The target was the flagellar biosynthesis protein FlgN from Thermotogaceae, or possibly a single domain of it. Its binding site was almost entirely helical and combined an extended hydrophobic surface with charged and polar side chains.

Target sequence: MERLLSILEKEERVLLQIEDELARCERFLLKKDVSLIEEGLVRLEDLLEEFSRLENNRMDLFEALKRELGVSETTSFFDFCKQDSTLMERLFRLVDHLKDLSHRIERIRSLSEFHQAYFDFLKKLLNPPSLSTYDSKARLGSEERRSFKAES

Starting design, a 63-residue minibinder: METPEEEFREALREEREFVLELLEIEKEEDDEDVRRLAKIVYRIRKRFLGNVDDEEAEAIEAA

The two are predicted to dock like this:
Amino acid sequence: MERLLSILEKEERVLLQIEDELARCERFLLKKDVSLIEEGLVRLEDLLEEFSRLENNRMDLFEALKRELGVSETTSFFDFCKQDSTLMERLFRLVDHLKDLSHRIERIRSLSEFHQAYFDFLKKLLNPPSLSTYDSKARLGSEERRSFKAES
Amino acid sequence: METPEEEFREALREEREFVLELLEIEKEEDDEDVRRLAKIVYRIRKRFLGNVDDEEAEAIEAA
């Protein structure tokens, strides 16, 4: 039991580190800093590997505990934990942290969409369709030579 | 009143909705960086929830 709780606490710590890294990535997206985003994704992959190792350790320990306690091999981790209020509390905390990660991703998605819409709006202001057509027409003449600006 | 088990099962159903949302973002979002970030979080949630309960593992695999 204490070993399961220790692993769950380590998992919680890793999830908090992932949330911190996502928050940094959100700021990098706002600044369009591609190299910092790539560094953030590398760190997130390392944290995912650490979380995966902890998950493997937890499941190995759980299988060993089922054998030791004579619990059915088909008992899920949740079914094992639901009889113990301390383990259930830790599971609830982990689920809450997972929700925080998903809310962060949704926030990041919304900011990316807002920036794209704003950028598209600016492109329309600077290159209106009539201006683009006007610039491509030969009858305006390269002879105007300095008329790259949309003139009337 | 809800038992702790019922409360946790409800939380897992909410989590399942978030997992489906992350899958949609991973597949359809135009911003590649957003897709890559969503994929990492999806992998974390899928791994954890699949290891917690057999019903959740089956639901995630079906998605």

The binder met the site mainly through its first two helices. Helix 1 ran along target residues from F78 and F92 to R109, while helix 2 lay against I18, L22, L41, F51, L98 and their neighbors. None of the binders was made or assayed, and all structures and outcomes were computed. Each candidate was a mutated copy of the incumbent, the best design at that point, and was compared with it.

## Candidate 1: D33T and F48G

Both mutations lay in binder helix 2. D33T replaced an aspartate resting on target I37, and F48G removed a ring that contacted target F51, L94 and L98. The candidate ranked far worse, and the starting design was retained. The complex could not be modelled reliably. Glycine probably left a hydrophobic gap and destabilized the helix, although its effect was not separated from that of D33T.

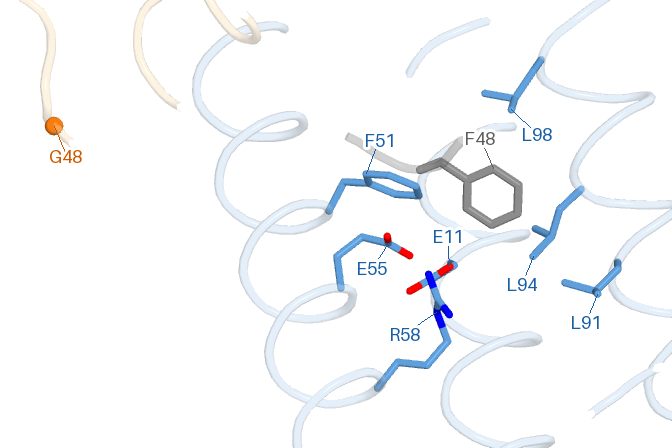
F48G, overlaid on the earlier pose near target F51, L94 and L98, with the old side chain in gray, the new residue in orange and target residues in blue. The close-ups each come from a single predicted structure, whose polar contacts are dashed; the description keeps to bonds found in a majority of the models.

## Candidate 2: R45I

In binder helix 2, R45I replaced an arginine that lay against target L98 and hydrogen-bonded to its backbone and to target S102. Predicted binding was stronger, and this candidate became the incumbent. Isoleucine kept the L98 contact without the hydrogen bonds. Binder E15 now reached target L98 and S102, and binder I44 met target L101. A compact hydrophobic side chain may have suited this leucine-rich patch by avoiding the cost of partly burying a charge.

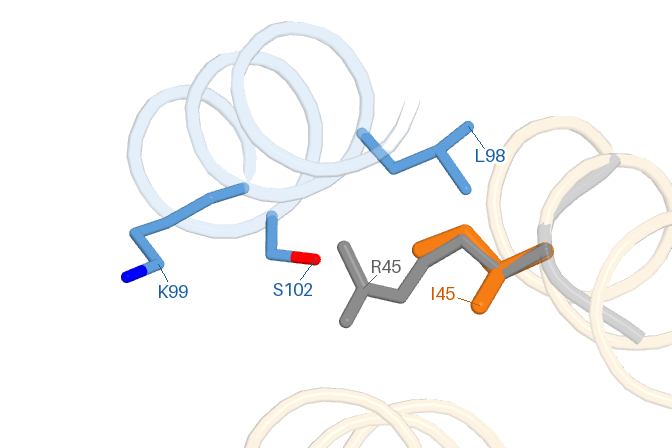
R45I beside target L98, K99 and S102.

## Candidate 3: E15L and D33F

E15L, in binder helix 1, replaced a glutamate that touched target L98 and K99 and hydrogen-bonded to S102. D33F, in helix 2, replaced an aspartate lying against target L29 and I37, near the negative charge of E38. The pair was computed to be favorable and was carried forward with R45I.

Binder L15 contacted target V95, L98 and K99, while binder F33 spread across target L29, V34, I37, E38 and L41. Covering more nonpolar surface and relieving repulsion from E38 plausibly outweighed the lost hydrogen bond, but neither mutation could be credited alone.

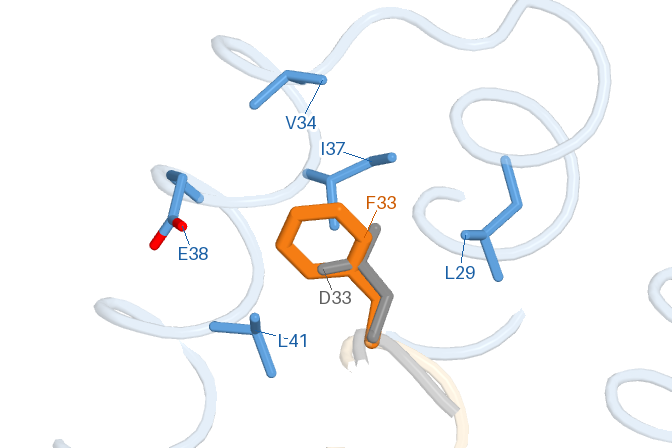
D33F with target L29, V34, I37, E38 and L41.

## Candidate 4: A62N

A62N altered a residue in binder helix 3 that had no persistent contact with the target. The ranking was essentially unchanged, and the incumbent stayed. Asparagine likewise found no partner, consistent with a position outside the interface.

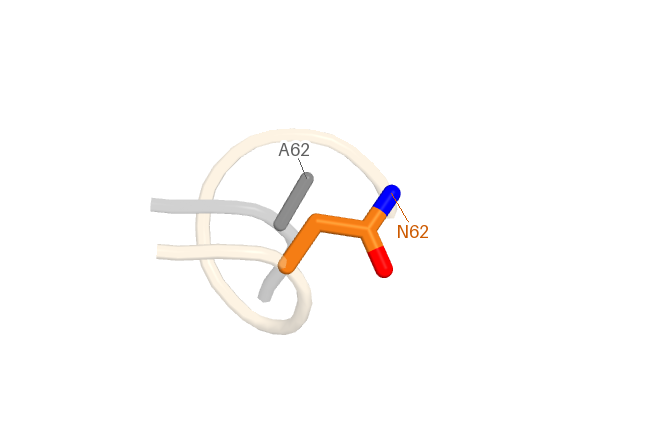
A62N, with no target residue near enough to be drawn.

## Candidate 5: L12E and R47Q

L12E put a charge in binder helix 1 where leucine had grazed target V95. R47Q replaced a helix 2 arginine that hydrogen-bonded to target S52 and leaned on S52 and E55. Predicted binding was about the same, so neither mutation was kept. Binder E12 made no lasting contact, whereas Q47 preserved the arginine's contacts and added a hydrogen bond to target N56. Position 12 appeared peripheral, and glutamine seemed an adequate polar substitute at 47.

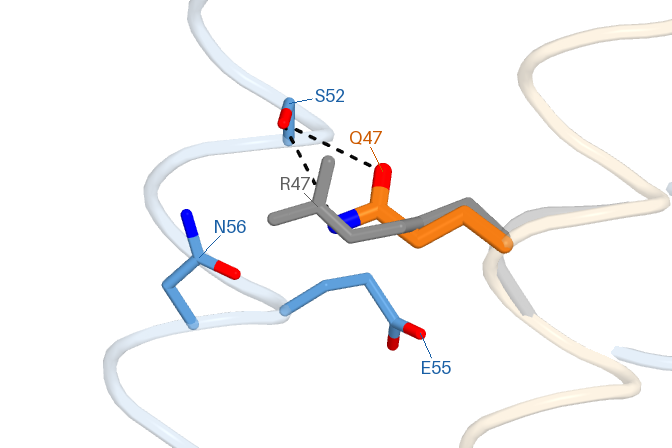
R47Q near target S52, E55 and N56.

## Candidate 6: F8L

F8L reduced a side chain in binder helix 1 that sat among target F78, M88, L91, F92 and V95. The candidate ranked about level with the incumbent and was not adopted. Leucine retained these partners except V95, and binder L12 and V52 gained contact with target F78. An aromatic ring was apparently dispensable when a sizeable hydrophobic group remained.

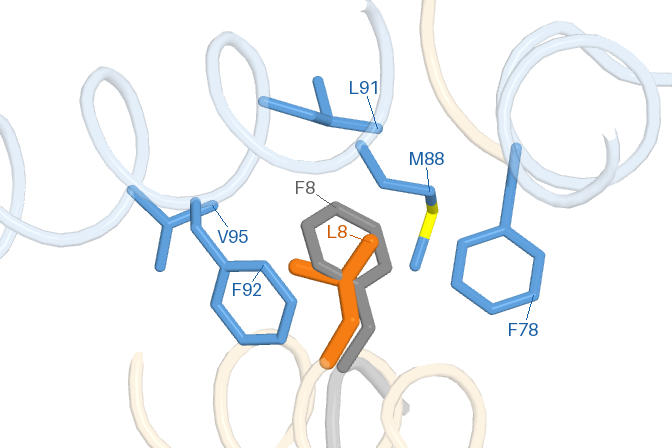
F8L among target F78, M88, L91, F92 and V95.

## Candidate 7: T3S and P4A

T3S and P4A changed the start of binder helix 1, where T3 had no regular partner and P4 only brushed target F92. Together they were computed to be neutral, and the incumbent stood. Serine remained free and alanine still skimmed F92, suggesting that this end contributed little to the interface.

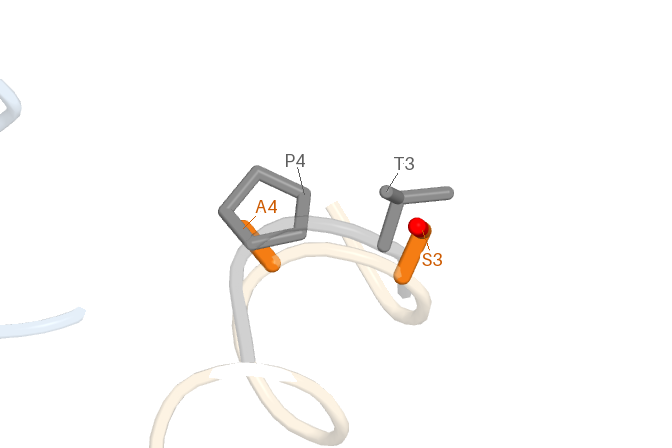
P4A and T3S, with no target residue within drawing distance.

## Candidate 8: L15V and E29L

L15V shortened the binder leucine that contacted target V95, L98 and K99. E29L replaced a loop glutamate lying against target R109 and the like-charged E113. Predicted binding was much weaker, and the pair was discarded. Valine no longer reached V95, and the new leucine made only glancing contact with R109 and E113. Reduced packing at both positions, perhaps with valine's lower helix propensity, may have outweighed any relief of charge repulsion.

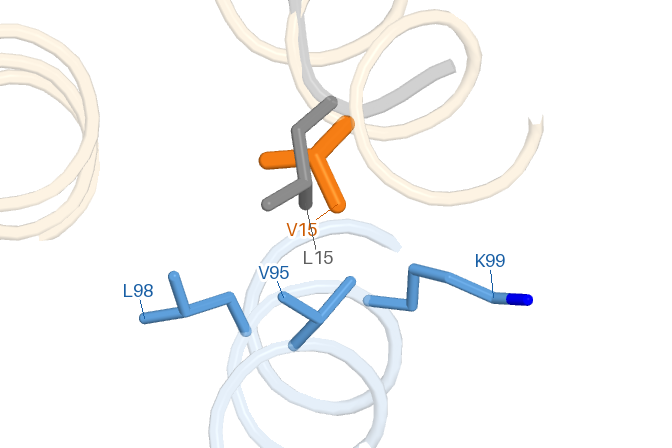
L15V beside target V95, L98 and K99.

## Candidate 9: F8V and V34Y

F8V shrank the binder side chain facing target F78, M88, L91, F92 and V95, while V34Y enlarged a helix 2 residue resting on target R109. This candidate ranked far below the incumbent, which was retained. Binder V8 lost only V95, and Y34 touched target I105 as well as R109. Because the tolerated leucine at position 8 had the same partners as valine, the contacts alone did not explain the result. Looser filling by valine and crowding by tyrosine were both possible.

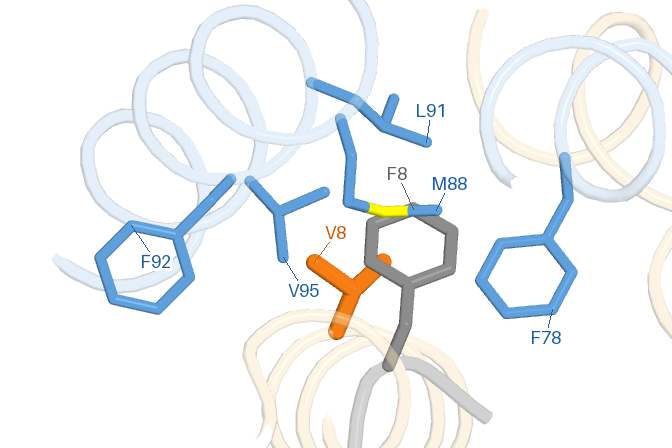
F8V with target F78, M88, L91, F92 and V95.

## Candidate 10: V41Y and V52Y

V41Y and V52Y placed tyrosines in binder helix 2. V41 had contacted target L101 and I105, and V52 had formed a main-chain hydrogen bond with the backbone of target F78. The combination was computed to be strongly unfavorable and was dropped. Binder Y41 additionally reached target L22, while Y52 lay against target R58, F77 and L91 without the backbone bond. Binder R9 also lost its hold on target F78 and D79. The bulky rings may have disturbed the close fit, even as they found new partners.

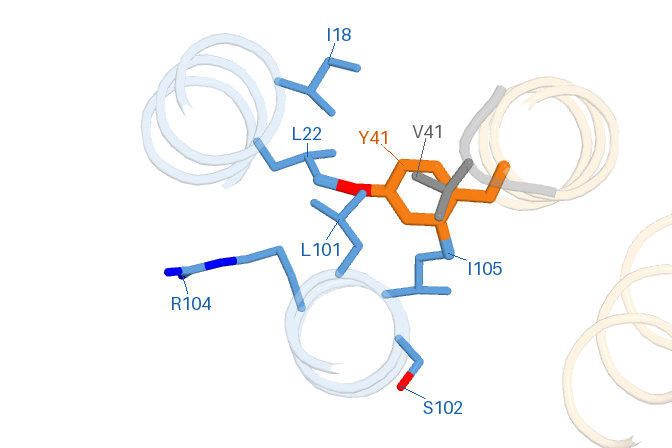
V41Y near target L22, L101 and I105.

## Candidate 11: L15F and I45Q

L15F enlarged the binder residue touching target V95, L98 and K99, and I45Q put a polar group where isoleucine met target L98. The candidate ranked far worse and was not retained. The binder shifted, with F15 now among target I18, L48, F51, L98 and L101, and Q45 hydrogen-bonded to target S102. Helix 1 lost contacts from E7, R9 and E14 to target F92, D79 and K99, respectively. Accommodating the ring may have displaced the helix, although glutamine could also have contributed.

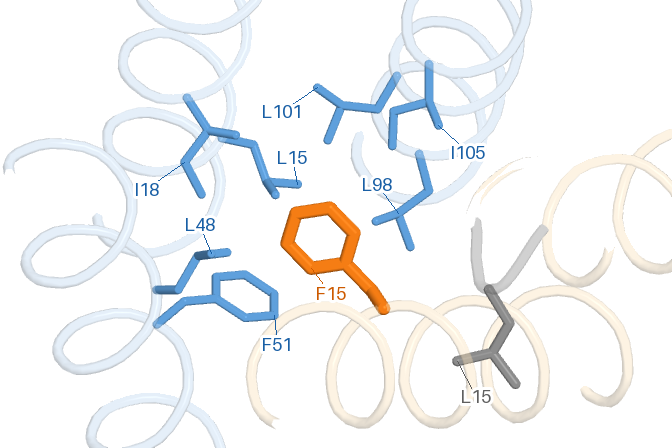
L15F with target I18, L48, F51, L98 and L101, the old binder overlaid on the new pose.

## Candidate 12: L22D

L22D introduced a charge in binder helix 1 where leucine had rested on target I105. Predicted binding weakened, so leucine was kept. Aspartate formed a salt bridge with target R109 but gave up I105, and the bridge from binder R9 to target D79 disappeared. The new ion pair probably did not repay the loss of hydrophobic contact, particularly as aspartate is a poor helix former.

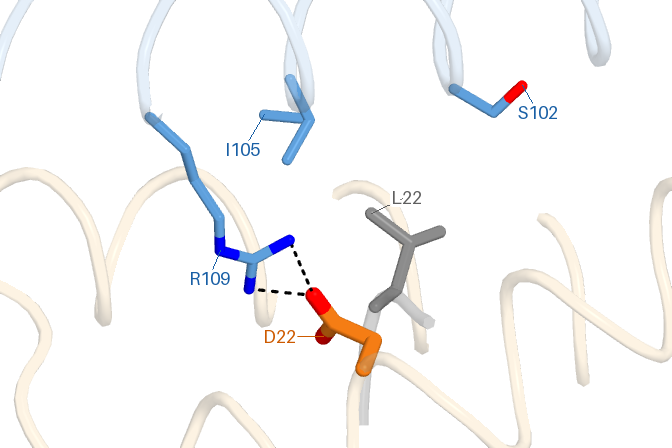
L22D beside target S102, I105 and R109.

## Candidate 13: R47Q

R47Q appeared alone here, replacing the binder arginine that touched target E55 and hydrogen-bonded to S52. There was no appreciable change in rank, and the incumbent remained. Glutamine again preserved those interactions and bonded to target N56. The position thus seemed not to require a positive charge, and the extra hydrogen bond brought no evident benefit.

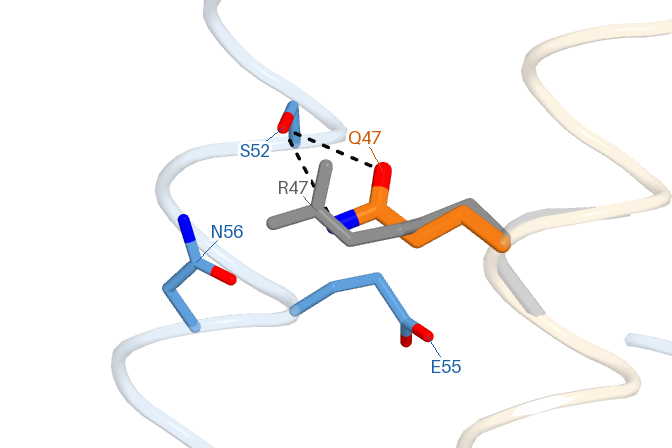
R47Q with target S52, E55 and N56.

## Candidate 14: R9G and V34R

R9G removed a binder arginine that lay on target F78 and formed a salt bridge with D79. V34R replaced the binder valine next to target R109. Predicted binding was far weaker, and both mutations were rejected. No dependable binding arrangement emerged. Glycine may have loosened helix 1 while removing its grip on F78, and the new arginine may have been repelled by target R109.

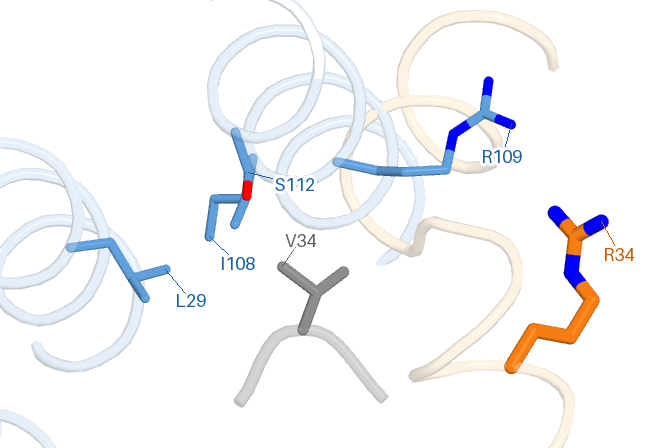
V34R, superimposed on the earlier pose, with target L29, I108, R109 and S112.

## Candidate 15: L12Y and F48Y

L12Y enlarged a binder residue in marginal contact with target V95. F48Y added a hydroxyl to the binder ring surrounded by target L91, L94, V95 and L98. The pair was computed to be unfavorable, leaving the incumbent in place. Binder Y12 settled against V95, while Y48 exchanged V95 for target F51. Placing a hydroxyl in nonpolar surroundings was a plausible cost, but F48Y was not examined alone.

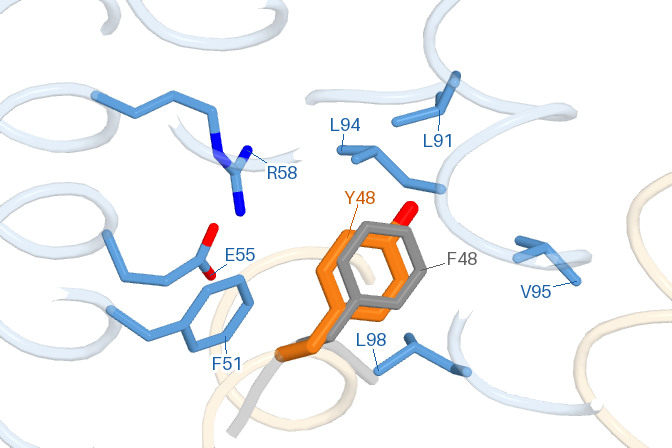
F48Y among target F51, L91, L94, V95 and L98.

## Candidate 16: A11K

A11K lengthened a residue in binder helix 1 that scarcely reached target V95 and K99. The candidate ranked much like the incumbent and was not carried forward. Lysine lay along target F92 and V95 and formed a salt bridge with D96, but also approached the positive charge of K99. Attraction and repulsion may have roughly cancelled.

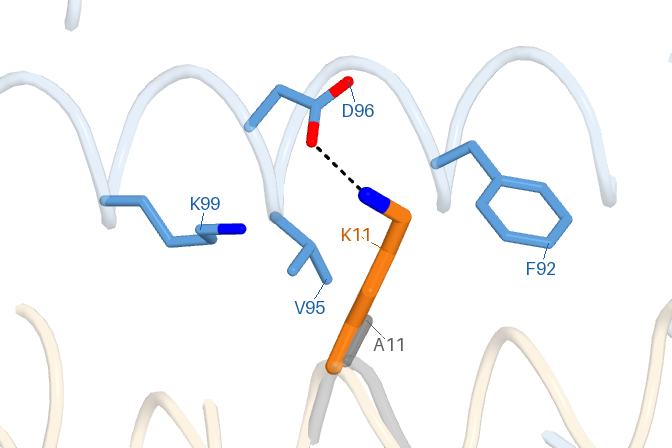
A11K near target F92, V95, D96 and K99.

## Candidate 17: I44V and F48L

I44V and F48L trimmed side chains on successive turns of binder helix 2. I44 had contacted target I18, L48 and F51, and F48 had contacted target L91, L94, V95 and L98. The result ranked far worse and was set aside. Its placement on the target was too uncertain to assign contacts. Since both replacements were hydrophobic, the loss suggested that size and shape mattered at one or both positions.

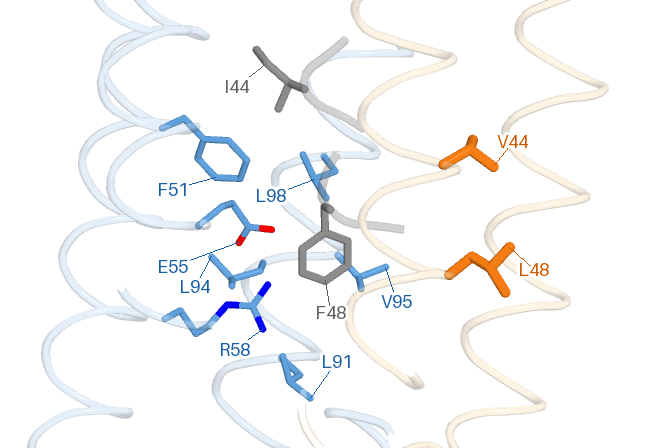
F48L and I44V, overlaid on the earlier pose, with target F51, L91, L94, V95 and L98.

## Candidate 18: A38L and N51D

In binder helix 2, A38L enlarged an alanine that lightly touched target I105. N51D replaced an asparagine that hydrogen-bonded to target E55 and rested on M59. These mutations were computed to be highly unfavorable, and the incumbent was kept. The model gave no trustworthy pose. Aspartate would lack the amide's hydrogen-bond donor and could repel E55, while leucine might crowd I105; either effect could have been responsible.

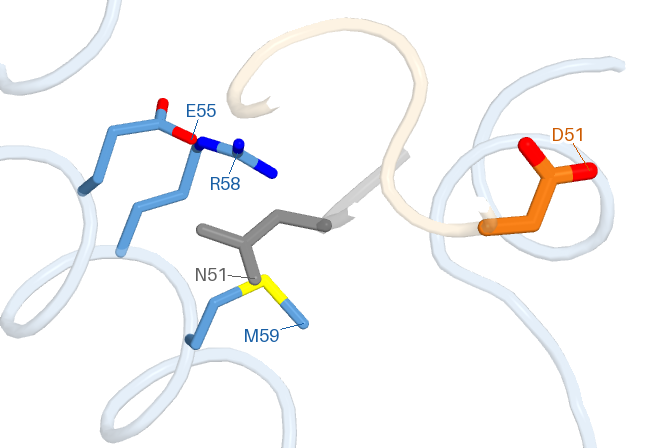
N51D, superimposed on the earlier pose, with target E55, R58 and M59.

## Final design and site preferences

The best design was candidate 3, which carried E15L, D33F and R45I. It ranked far better than the starting design, and its interface was predicted with confidence.

Final sequence: METPEEEFREALRELREFVLELLEIEKEEDDEFVRRLAKIVYRIIKRFLGNVDDEEAEAIEAA

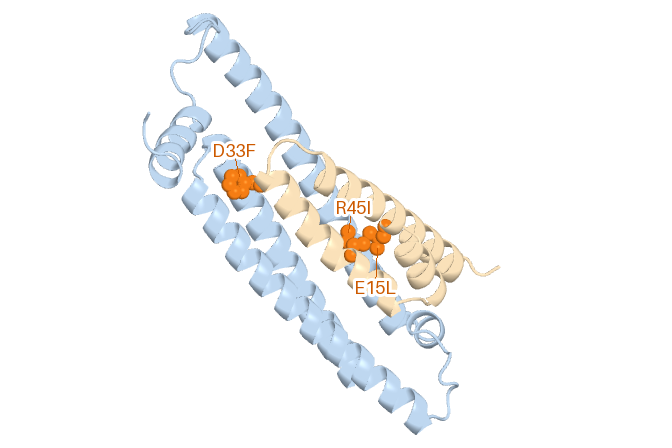
The final complex, with the target in pale blue, the binder in pale orange and side chains differing from the start as orange spheres.

The predictions favored a continuous, closely fitted hydrophobic face on the binder. Isoleucine at position 45, against target L98, was the only individually isolated gain. Leucine at 15, facing target V95 and L98, and phenylalanine at 33, over target I37 and L41, were favored as a pair. Binder I44 and F48 appeared to anchor the center, with L22, L37 and V41 extending the nonpolar surface, although L37 was never varied. Binder position 8 accepted phenylalanine or leucine against the patch around target F78 and F92.

Around this face, the preferred model retained salt bridges from binder R36 and R43 to target E38 and E45, a hydrogen bond from binder N51 to target E55, and the backbone link between binder V52 and target F78. Binder position 47 accepted arginine or glutamine, and the mutations at 3, 4, 11 and 62 made little difference.

The predictions disfavored aspartate at binder position 22, despite its new salt bridge. Evidence from paired mutations, which was less specific, also argued against smaller side chains at 44 and 48, tyrosine at 48, valine at 8, valine or phenylalanine at 15, glycine within the contacting helices, added bulk at 34, 38, 41 or 52, and a negative charge facing target E55. Overall, predicted binding was strongest when nonpolar side chains matched the space available and polar groups met complementary partners at the margins.